# Fitting a nanobody to a DUF3783 protein

Covering an oily surface is favorable, but burying a charge without a partner is costly. A binder faces both at this site on a DUF3783 domain-containing protein from Lachnospiraceae, where aromatic and aliphatic side chains lie among charged ones. Here the binder is a nanobody, with three binding loops (CDR1 to CDR3) on a supporting framework. All the structures and binding effects described are computed predictions, not measurements.

Target sequence: MGQTVLCFRLSKEKEQAVEIVCRKLGIRQRKVTGGEYNQKLGYLAGIAGFNKEPGASVKGALSGEMLVFSGIDSDGVDAFLAAYKQTGAAPIGLKAVLTPHNVFWSVEQLYQELMKEHVMFQKGF

Starting nanobody: QVQLVESGGGLVQPGRSLRLSCAASGYDFWLKNMAWYRQAPGKQRELVASINKFGDTRYADSVKGRFTISRDNGKNTVYLQMNSLKPEDTAVYYCNVRGSNYWGQGTQVTVSS

Here is the predicted structure of the unmutated complex.
Amino acid sequence: MGQTVLCFRLSKEKEQAVEIVCRKLGIRQRKVTGGEYNQKLGYLAGIAGFNKEPGASVKGALSGEMLVFSGIDSDGVDAFLAAYKQTGAAPIGLKAVLTPHNVFWSVEQLYQELMKEHVMFQKGF
Amino acid sequence: QVQLVESGGGLVQPGRSLRLSCAASGYDFWLKNMAWYRQAPGKQRELVASINKFGDTRYADSVKGRFTISRDNGKNTVYLQMNSLKPEDTAVYYCNVRGSNYWGQGTQVTVSS
Repeated sequence: MGQTVLCFRLSKEKEQAVEIVCRKLGIRQRKVTGGEYNQKLGYLAGIAGFNKEPGASVKGALSGEMLVFSGIDSDGVDAFLAAYKQTGAAPIGLKAVLTPHNVFWSVEQLYQELMKEHVMFQKGF
Repeated sequence: QVQLVESGGGLVQPGRSLRLSCAASGYDFWLKNMAWYRQAPGKQRELVASINKFGDTRYADSVKGRFTISRDNGKNTVYLQMNSLKPEDTAVYYCNVRGSNYWGQGTQVTVSS
């Protein structure tokens, strides 16, 4: 399984920073377009056995940016985040690691879950 | 099965430091958000600090600037560095897989003259 970083709605500065880090670390970058937000993450990551879903997503399904790590282990994620920080670009707030469970989720489903997790992470104090 | 084992508690004087550890096993530690809670006698358990899988942290106002949560994914361990301890910090401290019912048994911290 190859190492891929999926990019969603990143600003140009952040997208360029991801490109620099991916090139440095030998990670494939995929810039996911709004029409693909109904697709399963496994399909977008190029994982065998995932087929393209019919139809297209409605624009505006994601209100913000997101970054998804595919085929990258703990050490690789740490290396990516350290190298990204060194570029000086602003942090990307919503991040996920592709797992055997969420690989079957659509982009929209993952984004909704990350927003819920983000809210929960801010609360409870 | 998920196991969380806290250690590092003890009796200390006000103003001193302690470092708590939480050794985790039985799940993919690096994929989970982790938290420290505490419970003082007669009080409800309260969230003290949390750390997500990417290293972002949050703190209760009462410990901000004094406590630091950290993690070492290579050792499957979460830490709580507690500086400038006060009598009000006396409690049993619990490690938790955030958003779950997986808890450790707790470690006692007592801050007293």

Residues are numbered sequentially along each chain, without an antibody numbering scheme. Each trial modifies the best design so far, called the reference, and is compared with it.

## 1. W30Y and I51V

The binder's Trp30, in CDR1, rests on the target's Asp73, Ser74 and Val97, while Ile51, in CDR2, only grazes the target's Phe121. Given W30Y and I51V, the model expects greatly diminished binding.

Tyr30 retains only Ser74, Val51 still grazes Phe121, and the binder's Arg98 loses a hydrogen bond. The smaller ring may cover too little surface, though either change could be responsible.

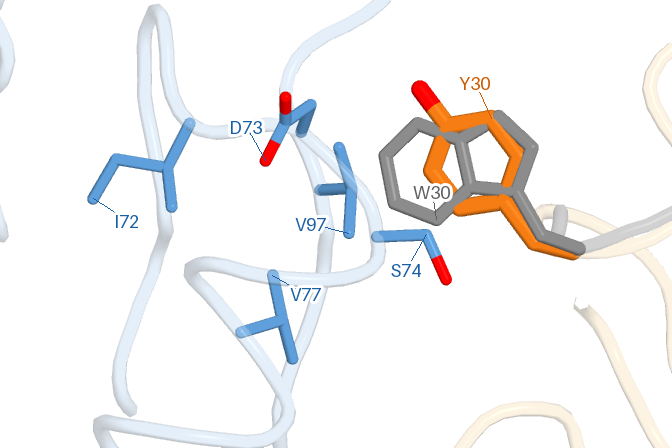
W30Y near the target's Asp73, Ser74 and Val97, with the old side chain gray, the new one orange and target residues blue. Dashes in these pictures mark polar contacts in a single prediction; only those that persist from model to model count as bonds in the text.

## 2. S50M and R58T

In CDR2, Ser50 touches the target's Phe121. Arg58 lies against the target's Phe121, Gln122 and Phe125 and hydrogen-bonds to Gln122. Following S50M and R58T, the target is predicted to be bound less well than by the reference.

Met50 adds contact with the target's Gly124 and Phe125, and the binder's Asp56 forms a salt bridge with the target's Lys95. However, Thr58 gives up Gln122, and the binder's Arg98 loses its hydrogen bonds to the target backbone. These losses may outweigh the gains.

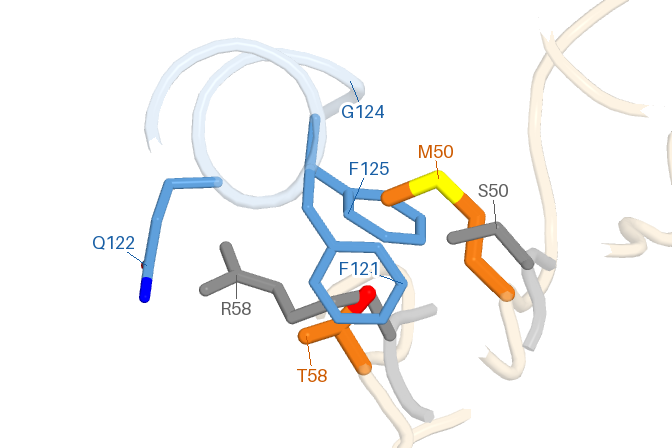
S50M and R58T beside the target's Phe121, Gln122, Gly124 and Phe125.

## 3. I51P

The binder's Ile51 makes only glancing contact with the target's Phe121. Relative to the reference, I51P makes the predicted interaction much weaker.

Pro51 has no stable target contact, and the binder's Arg98 loses its bond to the target's Lys123. Proline restricts the backbone and lacks an amide hydrogen, so it may distort CDR2.

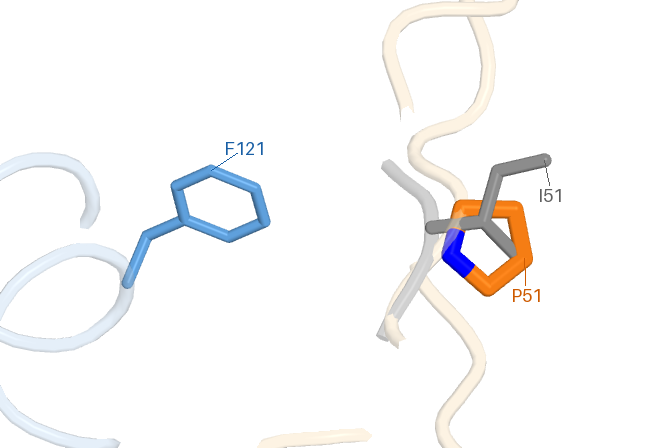
I51P near the target's Phe121.

## 4. S50R

The binder's small Ser50 sits against the target's Phe121. After S50R, the binder is expected to bind more loosely.

Arg50 touches the target's Phe121 and Phe125 and hydrogen-bonds to the backbone of Met120 and Lys123, while the binder's Arg98 loses Lys123. The two arginines may compete for the same acceptor.

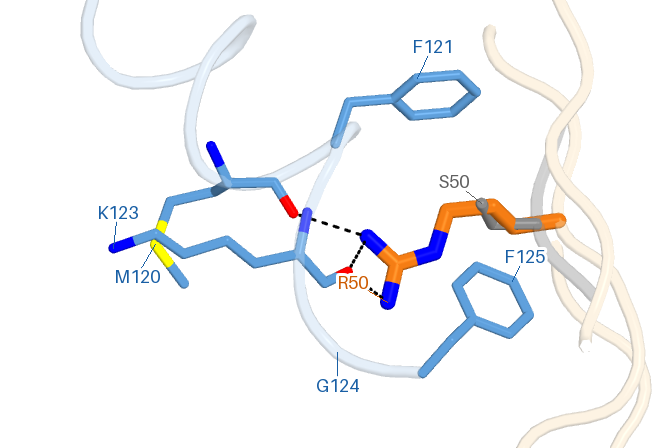
S50R with the target's Met120, Phe121, Lys123 and Phe125.

## 5. W30F and F54V

The binder's Trp30 covers the target's Asp73, Ser74 and Val97. Phe54, in CDR2, nestles among the target's Phe69, Val77, Leu81, Lys95, Ala96 and Val97. Given W30F and F54V, the model expects sharply diminished binding.

No reliable binding arrangement emerges. Shrinking both aromatics plausibly removes too much nonpolar contact, but their shares cannot be separated.

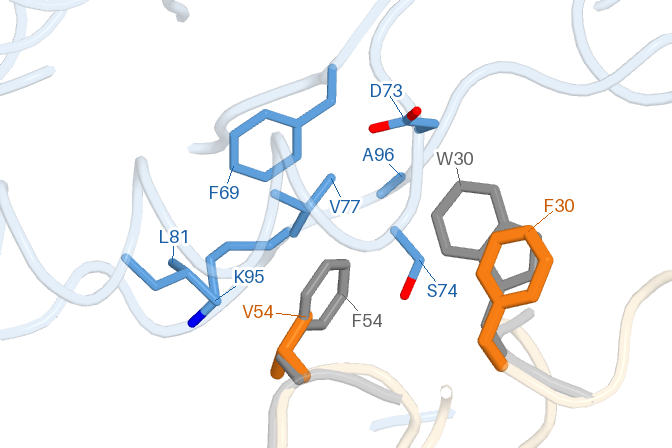
W30F and F54V laid onto the reference pose, near the target's Phe69, Ser74, Val77 and Leu81.

## 6. R98K

Arg98, in CDR3, hydrogen-bonds to the backbone of the target's Met120 and Lys123. Following R98K, the target should be bound less well than by the reference, according to the model.

Lys98 holds no lasting contact, although the binder's Asp56 pairs with the target's Lys95. Lysine keeps the charge but, in this setting, apparently cannot replace arginine's longer reach and spread of hydrogen-bond donors.

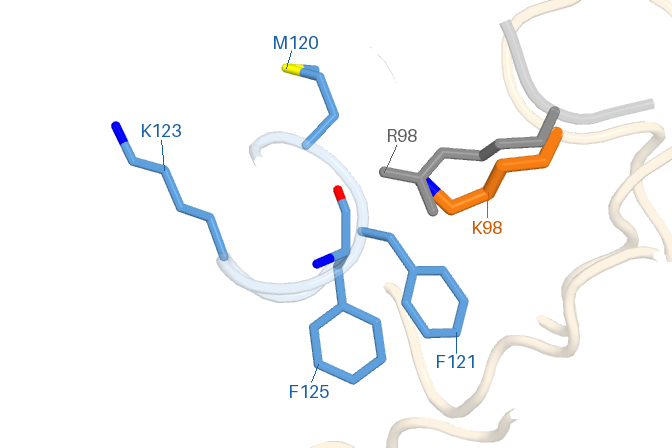
R98K near the target's Met120, Phe121 and Lys123.

## 7. L31I

Leu31, in CDR1, leans on the target's Val97 and Thr99. Relative to the reference, L31I makes the modelled interaction far weaker.

Ile31 keeps neither contact. Isoleucine is just as oily but branches closer to the backbone, which suggests that shape matters here.

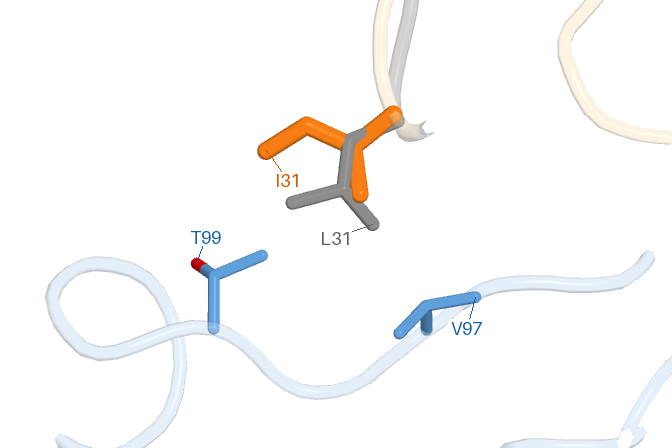
L31I beside the target's Val97 and Thr99.

## 8. K32Y

Lys32, in CDR1, has no persistent contact with the target. After K32Y, the binder is predicted to bind more loosely.

Tyr32 makes no such contact either, so the contacts leave this result unexplained.

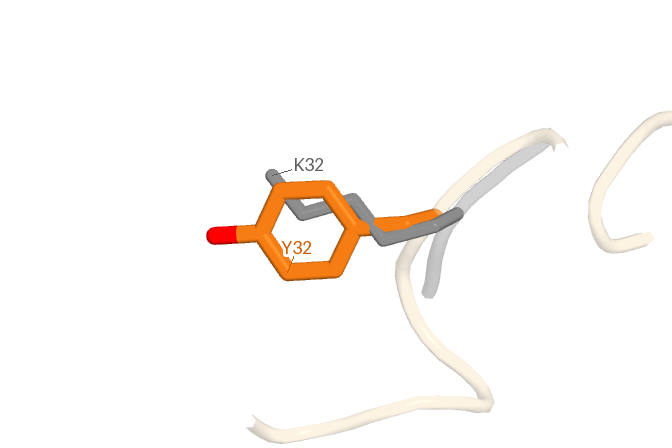
K32Y, with no target residue close enough to be drawn.

## 9. F54D

The binder's Phe54 occupies the largely nonpolar pocket around the target's Phe69, Val77 and Leu81. Given F54D, the model expects severely diminished binding.

The variant cannot be placed on the target with confidence. Aspartate probably fills too little of the pocket, and burying its charge would mean giving up favorable hydration.

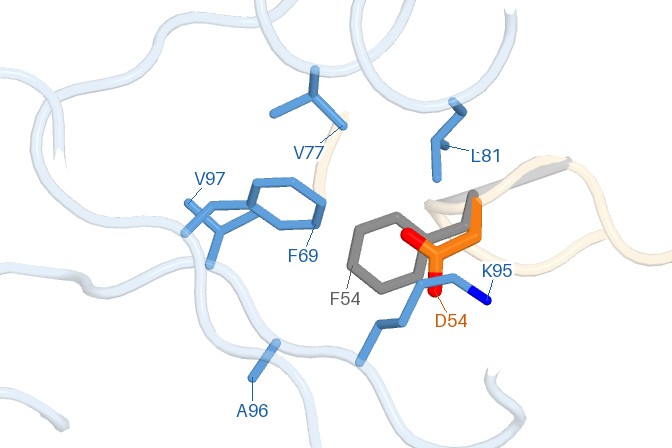
F54D laid onto the reference pose, among the target's Phe69, Val77, Leu81 and Val97.

## 10. W30R

The binder's Trp30 spans the target's Asp73, Ser74 and Val97. Following W30R, the target is predicted to be bound far less well than by the reference.

The model finds no dependable placement. Although arginine could in principle pair with Asp73, this patch seems to favor a broad ring, consistent with the poor results of the variants carrying Tyr30 and Phe30.

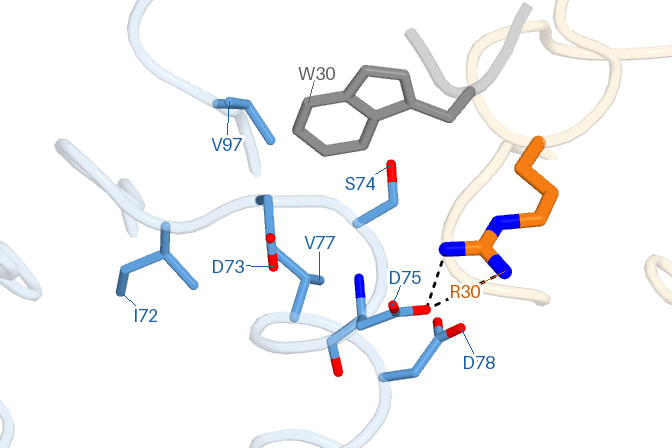
W30R near the target's Asp73, Ser74, Asp78 and Val97.

## 11. N52S

Asn52, in CDR2, lies against the target's Phe121. Relative to the reference, N52S makes the predicted interaction stronger, and it is carried forward.

Ser52 still touches Phe121, while the binder's Asp56 no longer does. A smaller side chain may ease crowding around the ring, though no added contact accounts for the gain.

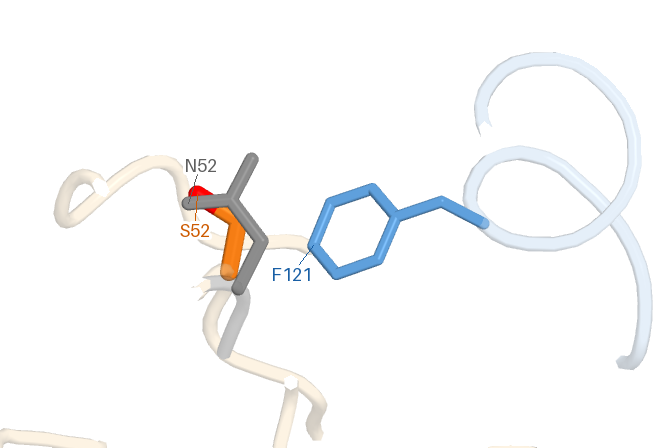
N52S beside the target's Phe121.

## 12. K53R

Lys53, in CDR2, forms a salt bridge with the target's Glu117. After K53R, the binder is expected to bind tighter, so this change joins N52S in the reference.

Arg53 preserves the bridge, and the binder's Asn33 now also touches the target's Phe121. Arginine's flat guanidinium group may meet the carboxylate with better geometry.

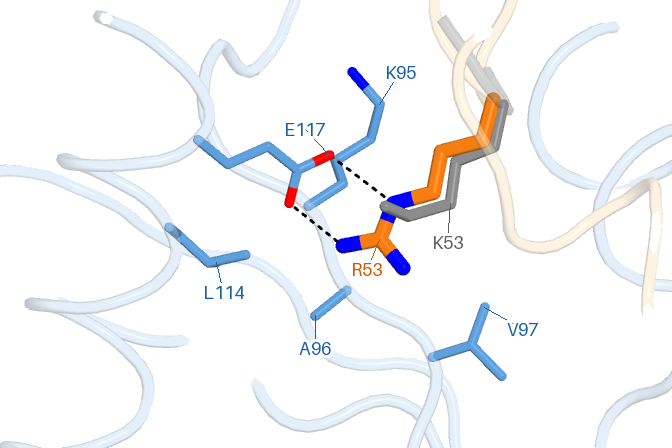
K53R with the target's Val97, Leu114 and Glu117.

## 13. F54M

The binder's Phe54 sits in the pocket lined by the target's Phe69, Val77, Leu81 and Val97. Given F54M, the model expects greatly diminished binding.

No trustworthy pose results, even though methionine is large and nonpolar. Taken with the valine and aspartate variants, this suggests that the pocket favors a rigid, flat ring.

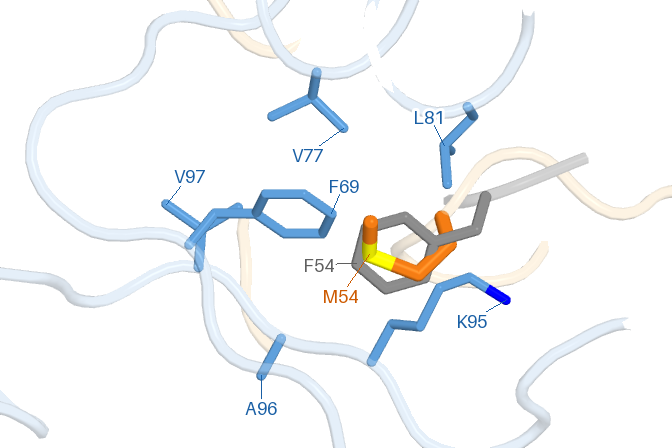
F54M among the target's Phe69, Val77, Leu81 and Val97.

## 14. I51L

The binder's Ile51 just brushes the target's Phe121. Following I51L, the target is predicted to be bound less well than by the reference.

Leu51 also brushes Phe121, but contacts shift elsewhere. Among them, the binder's Trp30 gains the target's Val77, while the binder's Asn33 loses Phe121 and Arg98 loses Lys123. That last bond disappears in every variant at position 51, hinting that isoleucine helps position the binding surface.

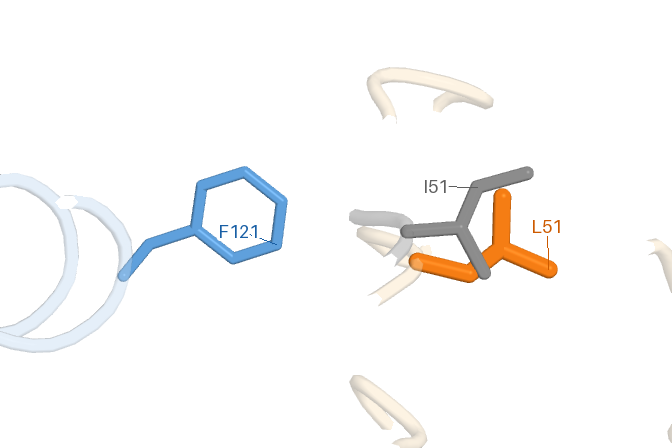
I51L near the target's Phe121.

## 15. N33I and Y59F

Asn33, in CDR1, hydrogen-bonds to the target's Glu117 and touches Phe121. Tyr59, in CDR2, skims the target's Phe125. Relative to the reference, N33I with Y59F makes the computed interaction much weaker.

Ile33 touches both former partners but cannot supply the hydrogen bond, and Phe59 still skims Phe125. Covering Glu117 with hydrocarbon is a plausible cost, although neither change is tested alone.

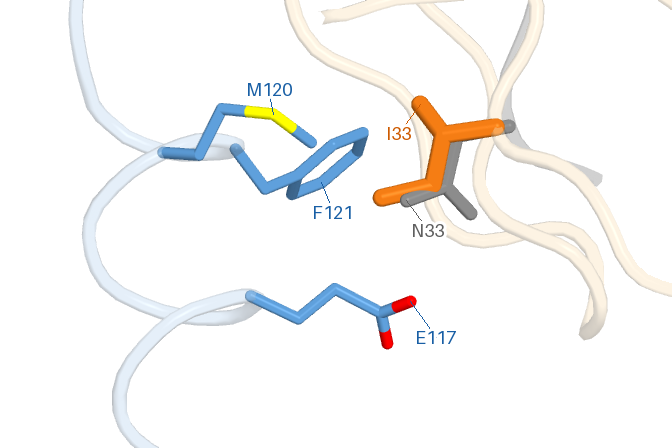
N33I beside the target's Glu117, Met120 and Phe121.

## 16. R53I

The binder's Arg53 pairs with the target's Glu117. After R53I, the binder is predicted to bind far more loosely.

Ile53 touches the target's Val97 instead, and the binder's Asn33 loses both Glu117 and Phe121. Glu117 is thus deprived of both polar partners, which a little nonpolar contact probably cannot offset.

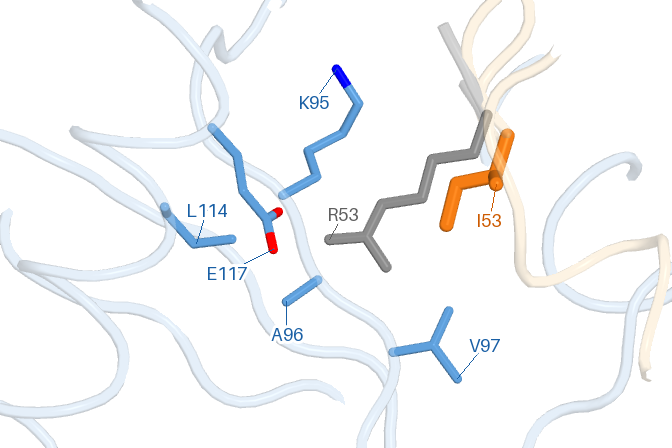
R53I with the target's Val97, Leu114 and Glu117.

## 17. R98K

The binder's Arg98 still bonds to the backbone of the target's Met120 and Lys123, now in a reference carrying Ser52 and Arg53. Given R98K, the model expects essentially unaltered binding, and the reference keeps arginine.

Unlike in trial 6, Lys98 holds both hydrogen bonds, and it also touches the target's Phe121. The two results suggest that these bonds matter more than which residue supplies them.

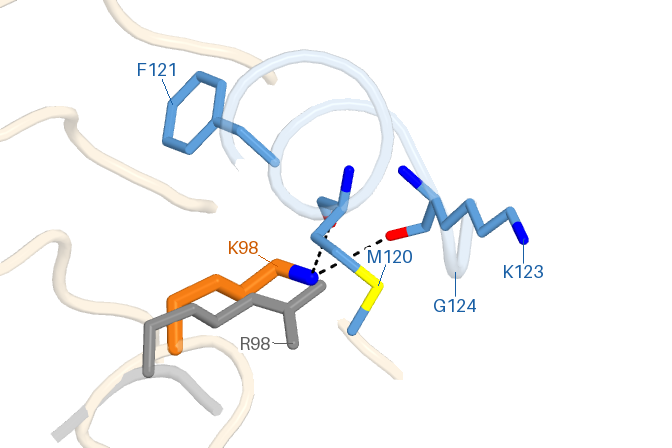
R98K near the target's Met120, Phe121, Lys123 and Gly124.

## 18. S50N and R58I

The binder's Ser50 touches the target's Phe121, while Arg58 lies along Phe121, Gln122 and Phe125 and hydrogen-bonds to Gln122. Following S50N and R58I, the target is predicted to be bound better than by the reference, and both changes are kept.

Asn50 hydrogen-bonds to the Phe121 backbone and touches both phenylalanines. Ile58 gives up the hydrogen bonds but still contacts all three residues, and the binder's Asp56 pairs with the target's Lys95. Unlike the pair in trial 2, this one spares the bonds from the binder's Arg98. That may explain the difference, though neither change can be credited alone.

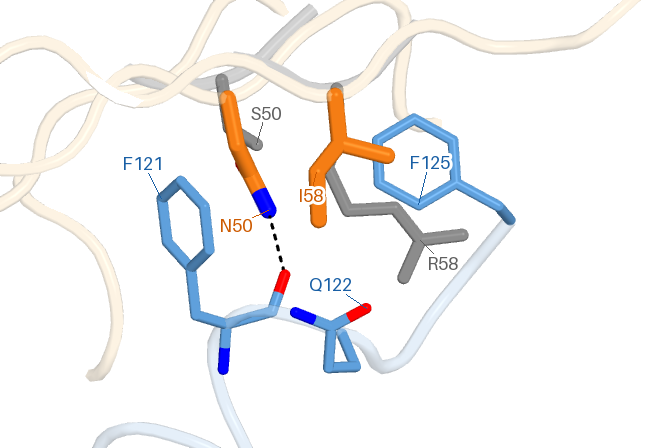
S50N and R58I against the target's Phe121, Gln122 and Phe125.

## What the target wants

The best design carries S50N, N52S, K53R and R58I. It has a confidently modelled interface and is predicted to bind far better than the starting nanobody.

Final nanobody: QVQLVESGGGLVQPGRSLRLSCAASGYDFWLKNMAWYRQAPGKQRELVANISRFGDTIYADSVKGRFTISRDNGKNTVYLQMNSLKPEDTAVYYCNVRGSNYWGQGTQVTVSS

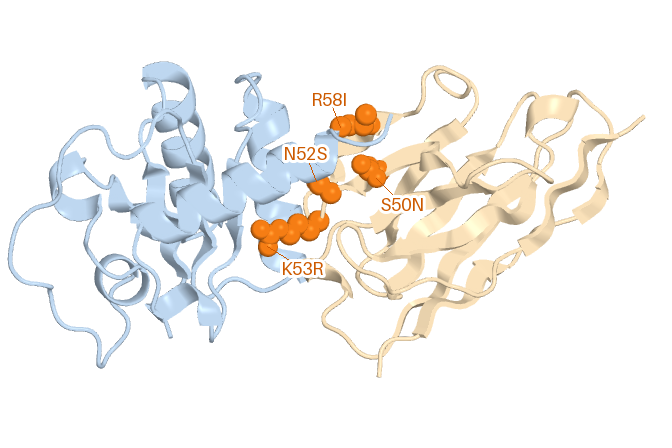
The final complex, with the target pale blue, the binder pale orange and side chains that differ from the start shown as orange spheres.

The predictions favor a nonpolar core of particular shapes: the binder's Phe54 in the pocket around the target's Phe69, Val77 and Leu81, with Trp30 and Leu31 against the target's Val97. For the target's Glu117, they favor a positive charge at binder position 53, preferably arginine, alongside a hydrogen-bond donor such as Asn33.

Around the target's Phe121 and Phe125, they favor a small Ser52 and the pairing of Asn50 with Ile58, while the framework's Leu47 and Ala60 also cover Phe125. Binder position 98 should donate hydrogen bonds to the target's Met120 and Lys123 backbone, which arginine does more consistently than lysine.

The predictions argue against replacing the binder's Trp30, Leu31 or Phe54, stripping the target's Glu117 of polar partners, or putting a long side chain at binder position 50. They also favor keeping the binder's Ile51 and Lys32, despite how little either touches the target.